Client: What surface of the target does this antibody cover?

Consultant: A patch of a DUF4258 domain-containing protein from Burkholderiales, where the end of a helix and its following loop lie beside a turn between strands.

Client: The target sequence is: MTHAERSHTKRRLAERYGLEVSSDDLFKMAKALAHGQATLIAKQSRGVDHWLLDYQGLQLRLVFDRQRRSIITALPPLP

The starting antibody is: VH: QVQLQESGPGLVEPSGTLSLTCAVSGGSISRSDFLTWVRQTPGTGLEWIGEIAFSGRTRYNPSLKSRVTISVDKSKNQFSLKLSSVIAADTAAYYCARSRISSRGFDYWGQGTLVTVSS VL: DIQMTQSPSSLSASVGDRVSITCRASQNINNYLNWYQQKPGKAPKLLINAASTLGSGVPSRVSGSGSGTDFTLTISSLQSEDFATYYCQQYKGGRFTFGQGTKVEIK

The two are predicted to dock like this:
């Protein structure tokens, strides 16, 4: 993850989930996604997909680039 | 060091509303905090009631969801529990507690307050 | 709904004993399991987070192990302050649930 992607994803998690996470939390999330330890919600183009990750018992909807193994953003939680 | 303290009426009439406040001192409610209510009886043990994130997002025990409201007042550094339509089985010691996203263990607890549902 | 079953419900032990308490989840909870200690009239105290991570100020004689459905809390050499009730608690499911408790009493 680039510095910009980390900053953006942290901001979206705060805005959409009310969660303040560290860079270490994001690294753990990305590692779990890279190993397929999450539920695929939707395939998008070019290896950027939407995932549902169970992190510490919380359900997070994340956009993940599989080729760069990077979290792009966090989507709003499901209603 | 962060300290939590429950307060509220110790006696509630049946069908009334149990209302408790947890005051946070020794620090502010943090954006990474999950603020939690747990209750305990000798017969049923420990029961998680629910939690509220700093943003105001809540998660409730499904068995209580229709009767429970948790809220946070950041300006007063407090969070609260309301449990409506109480019955005798709601008699318990009520605890507030805290966890964080990085660790979901309840690392700080209030001392607990006994609430009795009786006429 | 994830049920947590502790075993035994109670035990009697002496200072210096090694004691173990088990907790079984009704379904896989990964390592999302906490252990608490509670003394009469007091709030629970966190001992173990994530199955095996010691809480702040917890002595090294206390340890946790397991994953999936079967978990163990071990006290390697029981001290007088360890006589208490112990609870496991899962945080994987939609509601957090506690085990029914294990009372450790002096023999």
């Amino acid at each position: 993850m680039t510095h910009a992607e980390r900053s953006h994803t942290k901001r979206r998690l705060a805005e959409r989930y009310g969660l303040e996470v560290s860079s270490d939390d994001l690294f753990k999330m990305a590692k779990a996604l890279a190993h397929g330890q999450a539920t695929l919600i939707a395939k998008q183009s070019r290896g950027v997909d939407h995932w549902l990750l169970d992190y510490q018992g919380l359900q997070l909807r994340l956009v993940f680039d599989r080729q760069r193994r990077s979290i792009i953003t966090a989507l709003p939680p499901l209603p | 060091q962060v300290q939590l303290q429950e307060s509220g009426p110790g006696l509630v009439e049946p069908s009334g509303t149990l209302s408790l406040t947890c005051a946070v001192s020794g620090g502010s409610i943090s954006r990474s905090d999950f603020l939690t209510w747990v209750r305990q009886t000798p017969g049923t043990g420990l029961e998680w009631i629910g939690e509220i994130a700093f943003s105001g997002r809540t998660r409730y025990n499904p068995s209580l969801k229709s009767r429970v409201t948790i809220s946070v007042d950041k300006s007063k550094n407090q969070f609260s529990l309301k449990l409506s339509s109480v019955i005798a089985a709601d008699t318990a010691a009520y605890y507030c507690a805290r966890s964080r996203i990085s660790s979901r263990g309840f690392d700080y607890w209030g001392q607990g307050t006994l609430v009795t549902v009786s006429s | 709904d994830i049920q947590m079953t502790q075993s035994p419900s109670s035990l009697s032990a002496s200072v210096g004993d090694r004691v173990s308490i088990t907790c079984r989840a009704s379904q896989n909870i990964n390592n999302y399991l906490n252990w608490y200690q509670q003394k009469p009239g007091k709030a629970p105290k966190l001992l173990i987070n994530a199955a095996s991570t010691l809480g702040s100020g917890v002595p090294s004689r206390v340890s946790g192990s397991g994953s999936g459905t079967d978990f163990t809390l071990t006290i390697s050499s029981l001290q007088s302050e360890d006589f208490a009730t112990y609870y496991c608690q899962q945080y994987k499911g939609g509601r957090f649930t506690f085990g029914q408790g294990t009372k450790v009493e002096i023999k």

How should I read your answers?

Consultant: All structures and outcomes are computed, not measured, with effects judged by comparing predicted interfaces. Each candidate is built on and compared with the template, the best design so far. Numbering is sequential along each chain, and residues without a heavy-chain or light-chain label are the target's.

Client: What about heavy-chain Arg57Met with light-chain Tyr32Trp?

Consultant: The arginine rests against Tyr17, while the tyrosine touches Gln56 and hydrogen-bonds to the Asp54 and Gln56 backbones. Predicted affinity decreases, and no reliable pose emerges. Losing the tyrosine hydroxyl may matter, but the mutations cannot be separated.

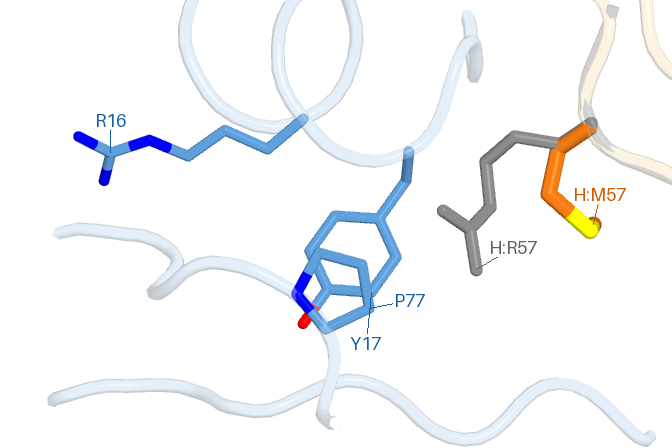
Heavy-chain Arg57Met overlaid on the template's pose near Arg16, Tyr17 and Pro77, with the old side chain gray, the new orange and target residues blue. The close-ups each come from a single predicted structure, whose polar contacts are dashed; a bond that most other predictions lack is treated as absent in the text.

Client: And heavy-chain Arg104His with light-chain Lys92Tyr?

Consultant: The arginine lies against Gln56 and bonds to its backbone; the lysine forms a salt bridge with Asp54. The modelled interface deteriorates sharply, leaving the placement uncertain. Histidine's shorter reach and tyrosine's lack of charge are both plausible causes.

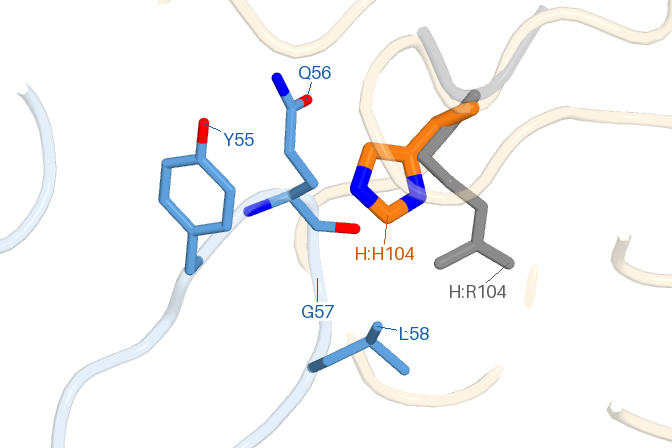
Heavy-chain Arg104His overlaid on the template's pose, beside Gln56 and Leu58.

Client: What does heavy-chain Ala53Phe do?

Consultant: This CDR-H2 alanine only grazes Gly18. The mutation is predicted to stabilize the complex greatly, giving a new template. The ring settles against Leu19 and Leu58, probably covering hydrophobic surface that a methyl cannot reach. Heavy-chain Arg57 gains a hydrogen bond to the Tyr17 backbone, while heavy-chain Ile101 leaves Leu58.

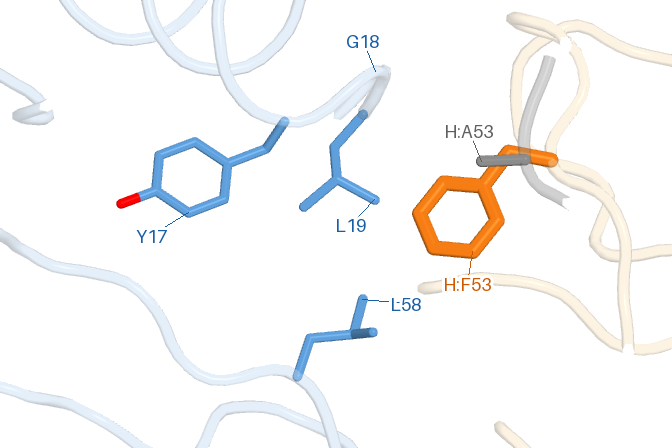
Heavy-chain Ala53Phe with Gly18, Leu19 and Leu58.

Client: How about light-chain Tyr32Arg/Tyr91Asn?

Consultant: Both tyrosines touch Gln56, and the first also supplies those backbone hydrogen bonds. This candidate is far less likely to bind, by the model. Without a dependable pose, I can only suspect that Gln56 loses a useful aromatic surround.

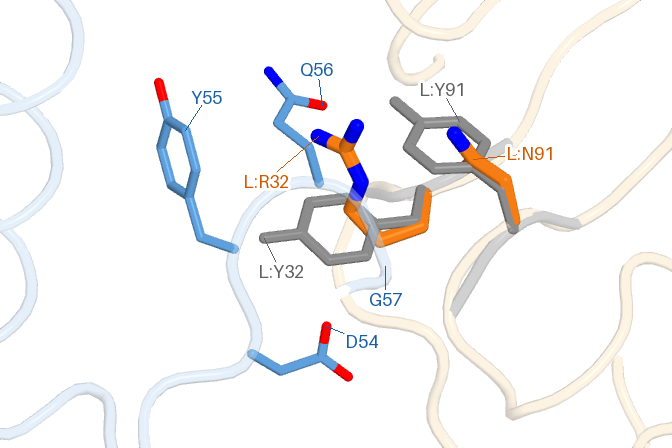
Light-chain Tyr32Arg/Tyr91Asn overlaid on the template's pose, near Asp54 and Gln56.

Client: And heavy-chain Ser32Gly/Phe53Ala?

Consultant: The serine brushes Glu20, and the phenylalanine covers Leu19 and Leu58. Predicted affinity is much lower, with no trustworthy pose. Removing the ring presumably undoes its benefit, and glycine may also loosen CDR-H1.

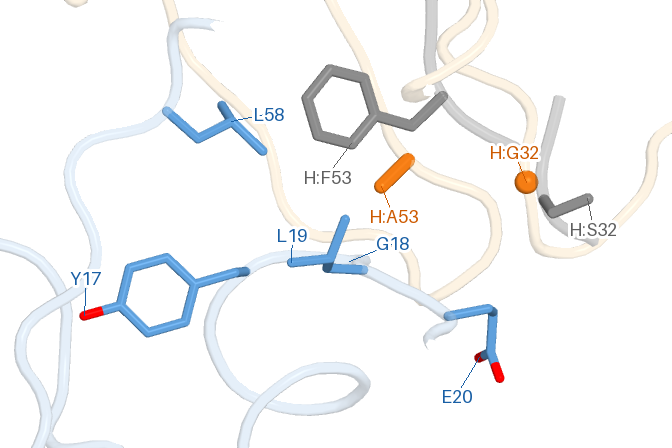
Heavy-chain Ser32Gly/Phe53Ala with Leu19, Glu20 and Leu58.

Client: What about heavy-chain Ser32Thr/Phe34Tyr?

Consultant: The serine is marginal to Glu20, whereas this phenylalanine also lies on Leu19 and Leu58. The pair is predicted to destabilize the complex severely, and the geometry is unresolved. A hydroxyl may sit poorly against leucines, or branched threonine may disturb the loop.

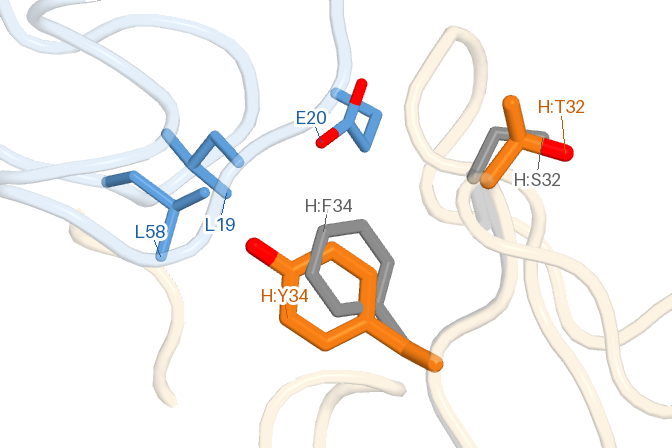
Heavy-chain Ser32Thr/Phe34Tyr overlaid on the template's pose, near Leu19, Glu20 and Leu58.

Client: And heavy-chain Ser32Asn/Arg59Phe/Ser103Asp?

Consultant: The serines skim Glu20 and Gln56, respectively; the arginine touches Leu58 and bonds to the Gly57 backbone. Predicted affinity decreases steeply. With several mutations and no credible pose, contacts cannot identify the cause.

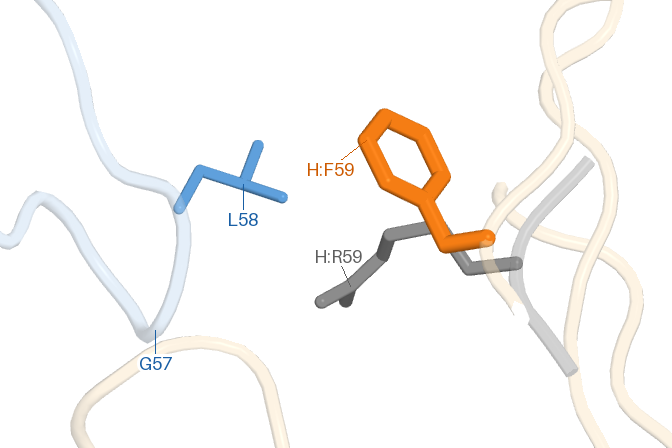
Heavy-chain Arg59Phe beside Gly57 and Leu58.

Client: How does light-chain Tyr91Val/Lys92Arg fare?

Consultant: In CDR-L3, the tyrosine flanks Gln56 and the lysine pairs with Asp54. The modelled interface deteriorates greatly, with no convincing placement. Arginine keeps the charge, so the missing ring or altered side-chain shape seems likelier to be responsible.

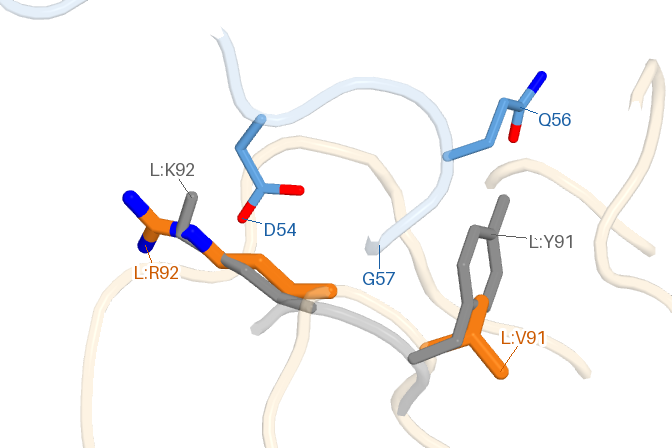
Light-chain Tyr91Val/Lys92Arg overlaid on the template's pose, near Asp54, Gln56 and Gly57.

Client: And light-chain Tyr91Leu alone?

Consultant: It replaces the same ring beside Gln56. Predicted affinity is lower. Leucine still touches Gln56, but heavy-chain Ser102 loses its backbone hydrogen bond to that residue, and light-chain Lys92 loses its salt bridge. The tyrosine apparently helps position neighbouring contacts.

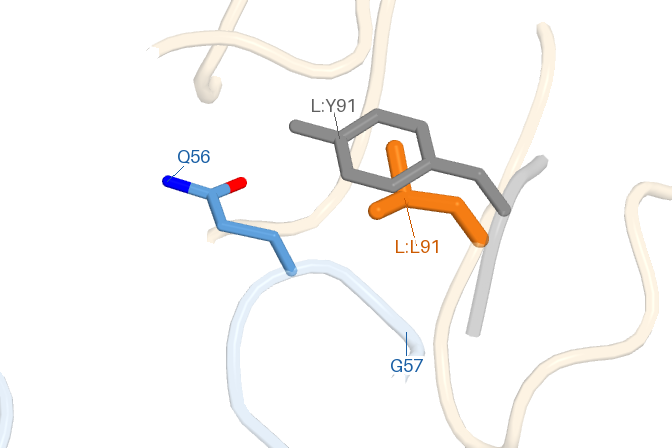
Light-chain Tyr91Leu with Gln56 and Gly57.

Client: What about heavy-chain Ile101Leu with light-chain Tyr32Trp/Gly93Tyr?

Consultant: The isoleucine meets Tyr55, the tyrosine bonds to the Asp54 and Gln56 backbones, and the glycine hardly reaches Asp54 and Gly57. By the model, this candidate is less likely to bind. Leucine adds Val21, Asp25 and Gln56 contacts, including a backbone hydrogen bond, and CDR-L3 gains contacts with Gly57. However, tryptophan packs without the old hydrogen bonds, the new tyrosine contributes little contact, and the Asp54 salt bridge disappears. Those polar losses may outweigh the gains.

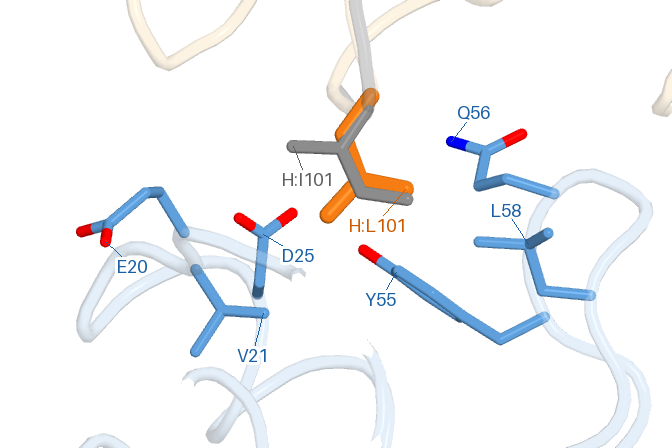
Heavy-chain Ile101Leu among Val21, Asp25, Tyr55 and Gln56.

Client: And heavy-chain Phe34Gln?

Consultant: That CDR-H1 ring contacts Leu19 and Leu58. The mutation is predicted to destabilize the complex. Glutamine makes no lasting target contact, and heavy-chain Ile101 shifts from Tyr55 to Leu58. A polar amide seems a poor partner for these leucines.

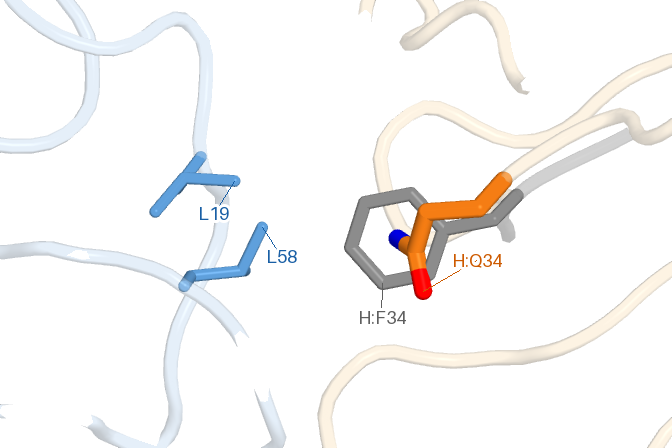
Heavy-chain Phe34Gln beside Leu19 and Leu58.

Client: How about heavy-chain Arg57Tyr with light-chain Lys92Gly?

Consultant: The arginine bonds to the Tyr17 backbone, and the lysine pairs with Asp54. Predicted affinity is far lower, and the model settles on no firm pose. Removing polar links at both edges of the patch could explain it.

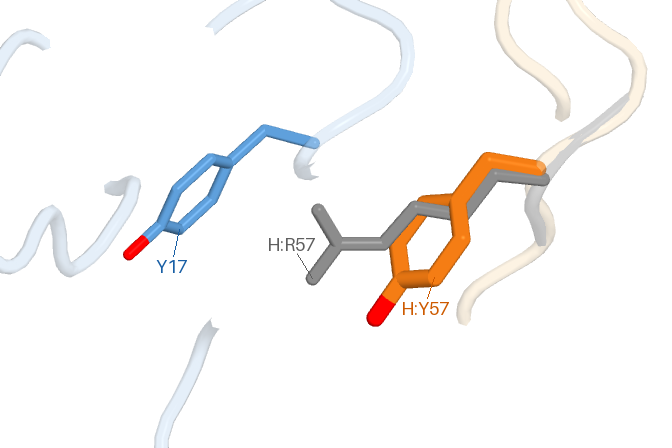
Heavy-chain Arg57Tyr overlaid on the template's pose, beside Tyr17.

Client: And heavy-chain Ile101Leu with light-chain Gly93Trp?

Consultant: The CDR-H3 isoleucine touches Tyr55; the glycine sits just within reach of Asp54 and Gly57. The modelled interface improves, and this becomes the template. Leucine reaches Leu19, Val21, Asp25, Tyr55 and Gln56, bonding to Gln56 through its backbone. Tryptophan lies against Asp54 and Gln59, with a backbone hydrogen bond to Asp54. Either could help, and unlike the earlier leucine candidate, this one retains light-chain Tyr32.

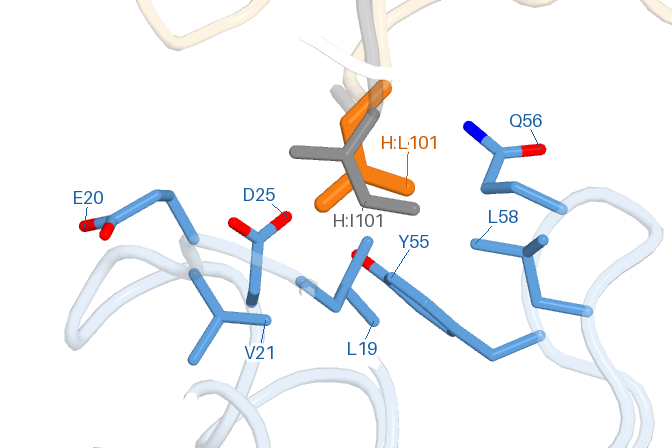
Heavy-chain Ile101Leu with Leu19, Val21, Asp25, Tyr55 and Gln56.

Client: What about heavy-chain Phe53Ala with light-chain Trp93Gly?

Consultant: The phenylalanine covers Leu19 and Leu58, and the tryptophan meets Asp54 and Gln59. Predicted affinity decreases. The small replacements merely brush Gly18 and Gly57, respectively, while heavy-chain Arg57 loses its Tyr17 hydrogen bond and light-chain Lys92 its packing against Asp54. Uncovering the leucines probably contributes.

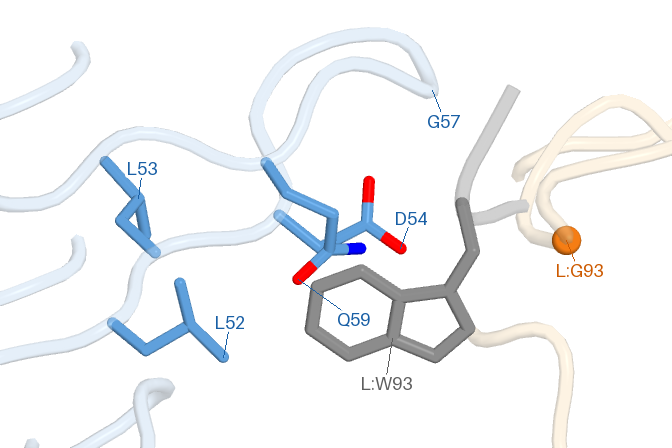
Light-chain Trp93Gly near Asp54, Gly57 and Gln59.

Client: And heavy-chain Ser55Asn/Arg59Met with light-chain Trp93Gly?

Consultant: The serine bonds to the Gly18 backbone, the arginine bonds to the Gly57 backbone and touches Leu58, and the tryptophan meets Asp54 and Gln59. Predicted affinity is higher, so all these mutations enter the template. Asparagine bonds to the Glu15 backbone, methionine scarcely touches Leu58, and glycine keeps the backbone bond to Asp54. Heavy-chain Phe53 and Phe54 gain Gly18 contacts, the latter also reaching Ala14. A closer fit at the helix end may offset losing the Tyr17 hydrogen bond, Val21 contact and Asp54 salt bridge, though no mutation earns the credit alone.

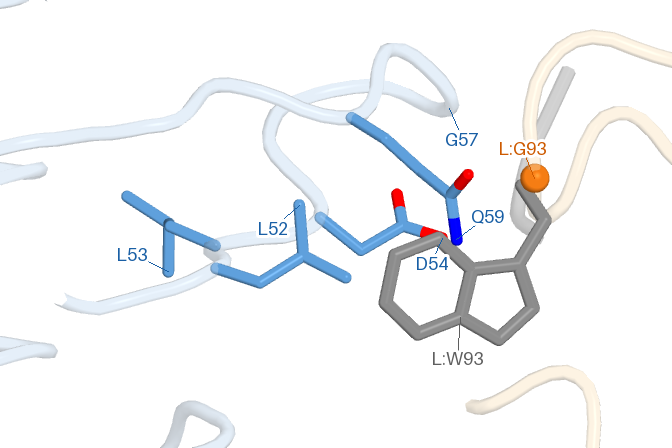
Light-chain Trp93Gly alongside Asp54, Gly57 and Gln59.

Client: What does heavy-chain Leu101Pro do?

Consultant: The leucine rests on Tyr55 and Gln56, with a backbone hydrogen bond to the latter. Proline is predicted to destabilize the complex strongly. It touches only Leu19, while heavy-chain Phe34 and Phe53 lose Leu19 and heavy-chain Phe54 loses Ala14. Its rigid ring and missing backbone NH probably disrupt the loop's fit.

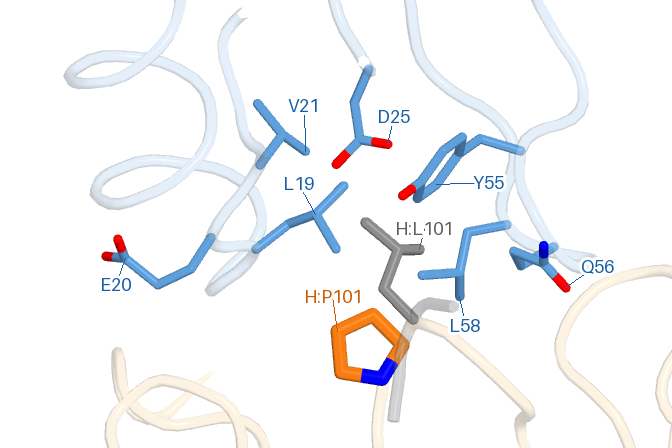
Heavy-chain Leu101Pro with Leu19, Tyr55 and Gln56.

Client: And heavy-chain Asn55Met/Arg57Met with light-chain Tyr32Ser?

Consultant: The asparagine bonds to the Glu15 backbone, the arginine touches Tyr17 and Pro77, and the tyrosine bonds to the Asp54 and Gln56 backbones. The model makes this candidate much less likely to bind and offers no reliable pose. Methionine cannot replace the amide's hydrogen bonding, and serine is probably too short to stand in for tyrosine.

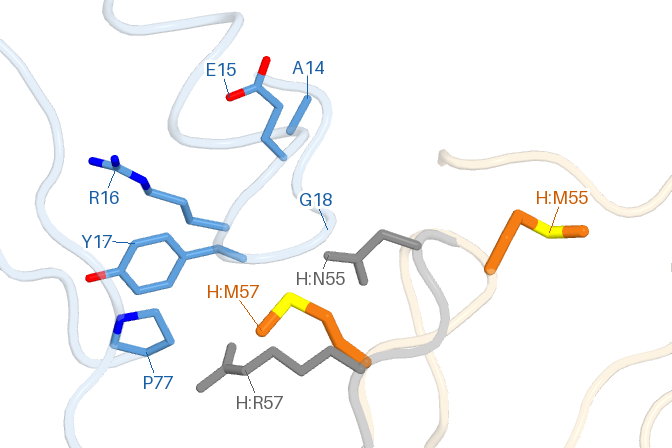
Heavy-chain Asn55Met/Arg57Met overlaid on the template's pose, near Glu15, Tyr17, Gly18 and Pro77.

Client: How about light-chain Gly93Ser?

Consultant: The glycine's backbone bonds to Asp54. Predicted affinity is essentially unchanged, so the template stays. Serine preserves that bond and adds another to Asp54, perhaps gaining little because water competes for it.

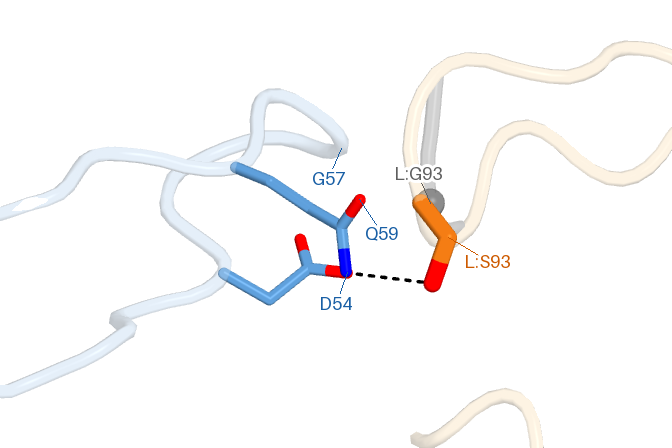
Light-chain Gly93Ser with Asp54, Gly57 and Gln59.

Client: Which design comes out best overall?

Consultant: The one carrying heavy-chain Ala53Phe/Ser55Asn/Arg59Met/Ile101Leu and the original light chain. Its modelled interface is confident, and its predicted affinity is far higher than at the start.

Its sequence is: VH: QVQLQESGPGLVEPSGTLSLTCAVSGGSISRSDFLTWVRQTPGTGLEWIGEIFFNGRTMYNPSLKSRVTISVDKSKNQFSLKLSSVIAADTAAYYCARSRLSSRGFDYWGQGTLVTVSS VL: DIQMTQSPSSLSASVGDRVSITCRASQNINNYLNWYQQKPGKAPKLLINAASTLGSGVPSRVSGSGSGTDFTLTISSLQSEDFATYYCQQYKGGRFTFGQGTKVEIK

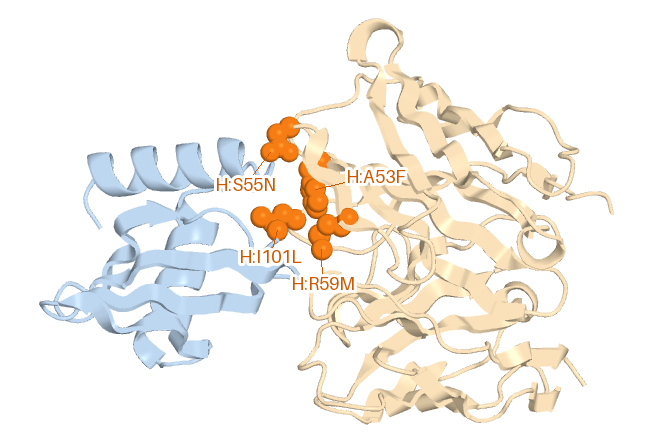
The final complex, with the target pale blue, the binder pale orange and side chains differing from the start as orange spheres.

Client: So what does this target want from a binder?

Consultant: The predictions favor hydrophobic rings over Leu19 and Leu58, supplied by heavy-chain Phe34 and Phe53, the latter being the clearest single gain. At the helix end, the best design places heavy-chain Phe54 against Ala14 and Gly18, and the heavy-chain Asn55 amide at the Glu15 backbone. Heavy-chain Arg31 pairs with Glu20, and heavy-chain Arg57 lies against Tyr17 and Pro77.

Around Gln56, they favor packing combined with hydrogen bonds involving either partner's backbone, from heavy-chain Leu101, Ser102 and Arg104 and light-chain Tyr32, supported by the light-chain Tyr91 ring. Light-chain position 93 can bond to Asp54 through its backbone without a large side chain, and the Asp54 salt bridge appears dispensable in the best design.

They argue against proline at heavy-chain 101, glutamine at heavy-chain 34 and leucine at light-chain 91. Replacing light-chain Tyr32 or heavy-chain Ser32 or Arg57 also looks risky, although those mutations appear only in combinations.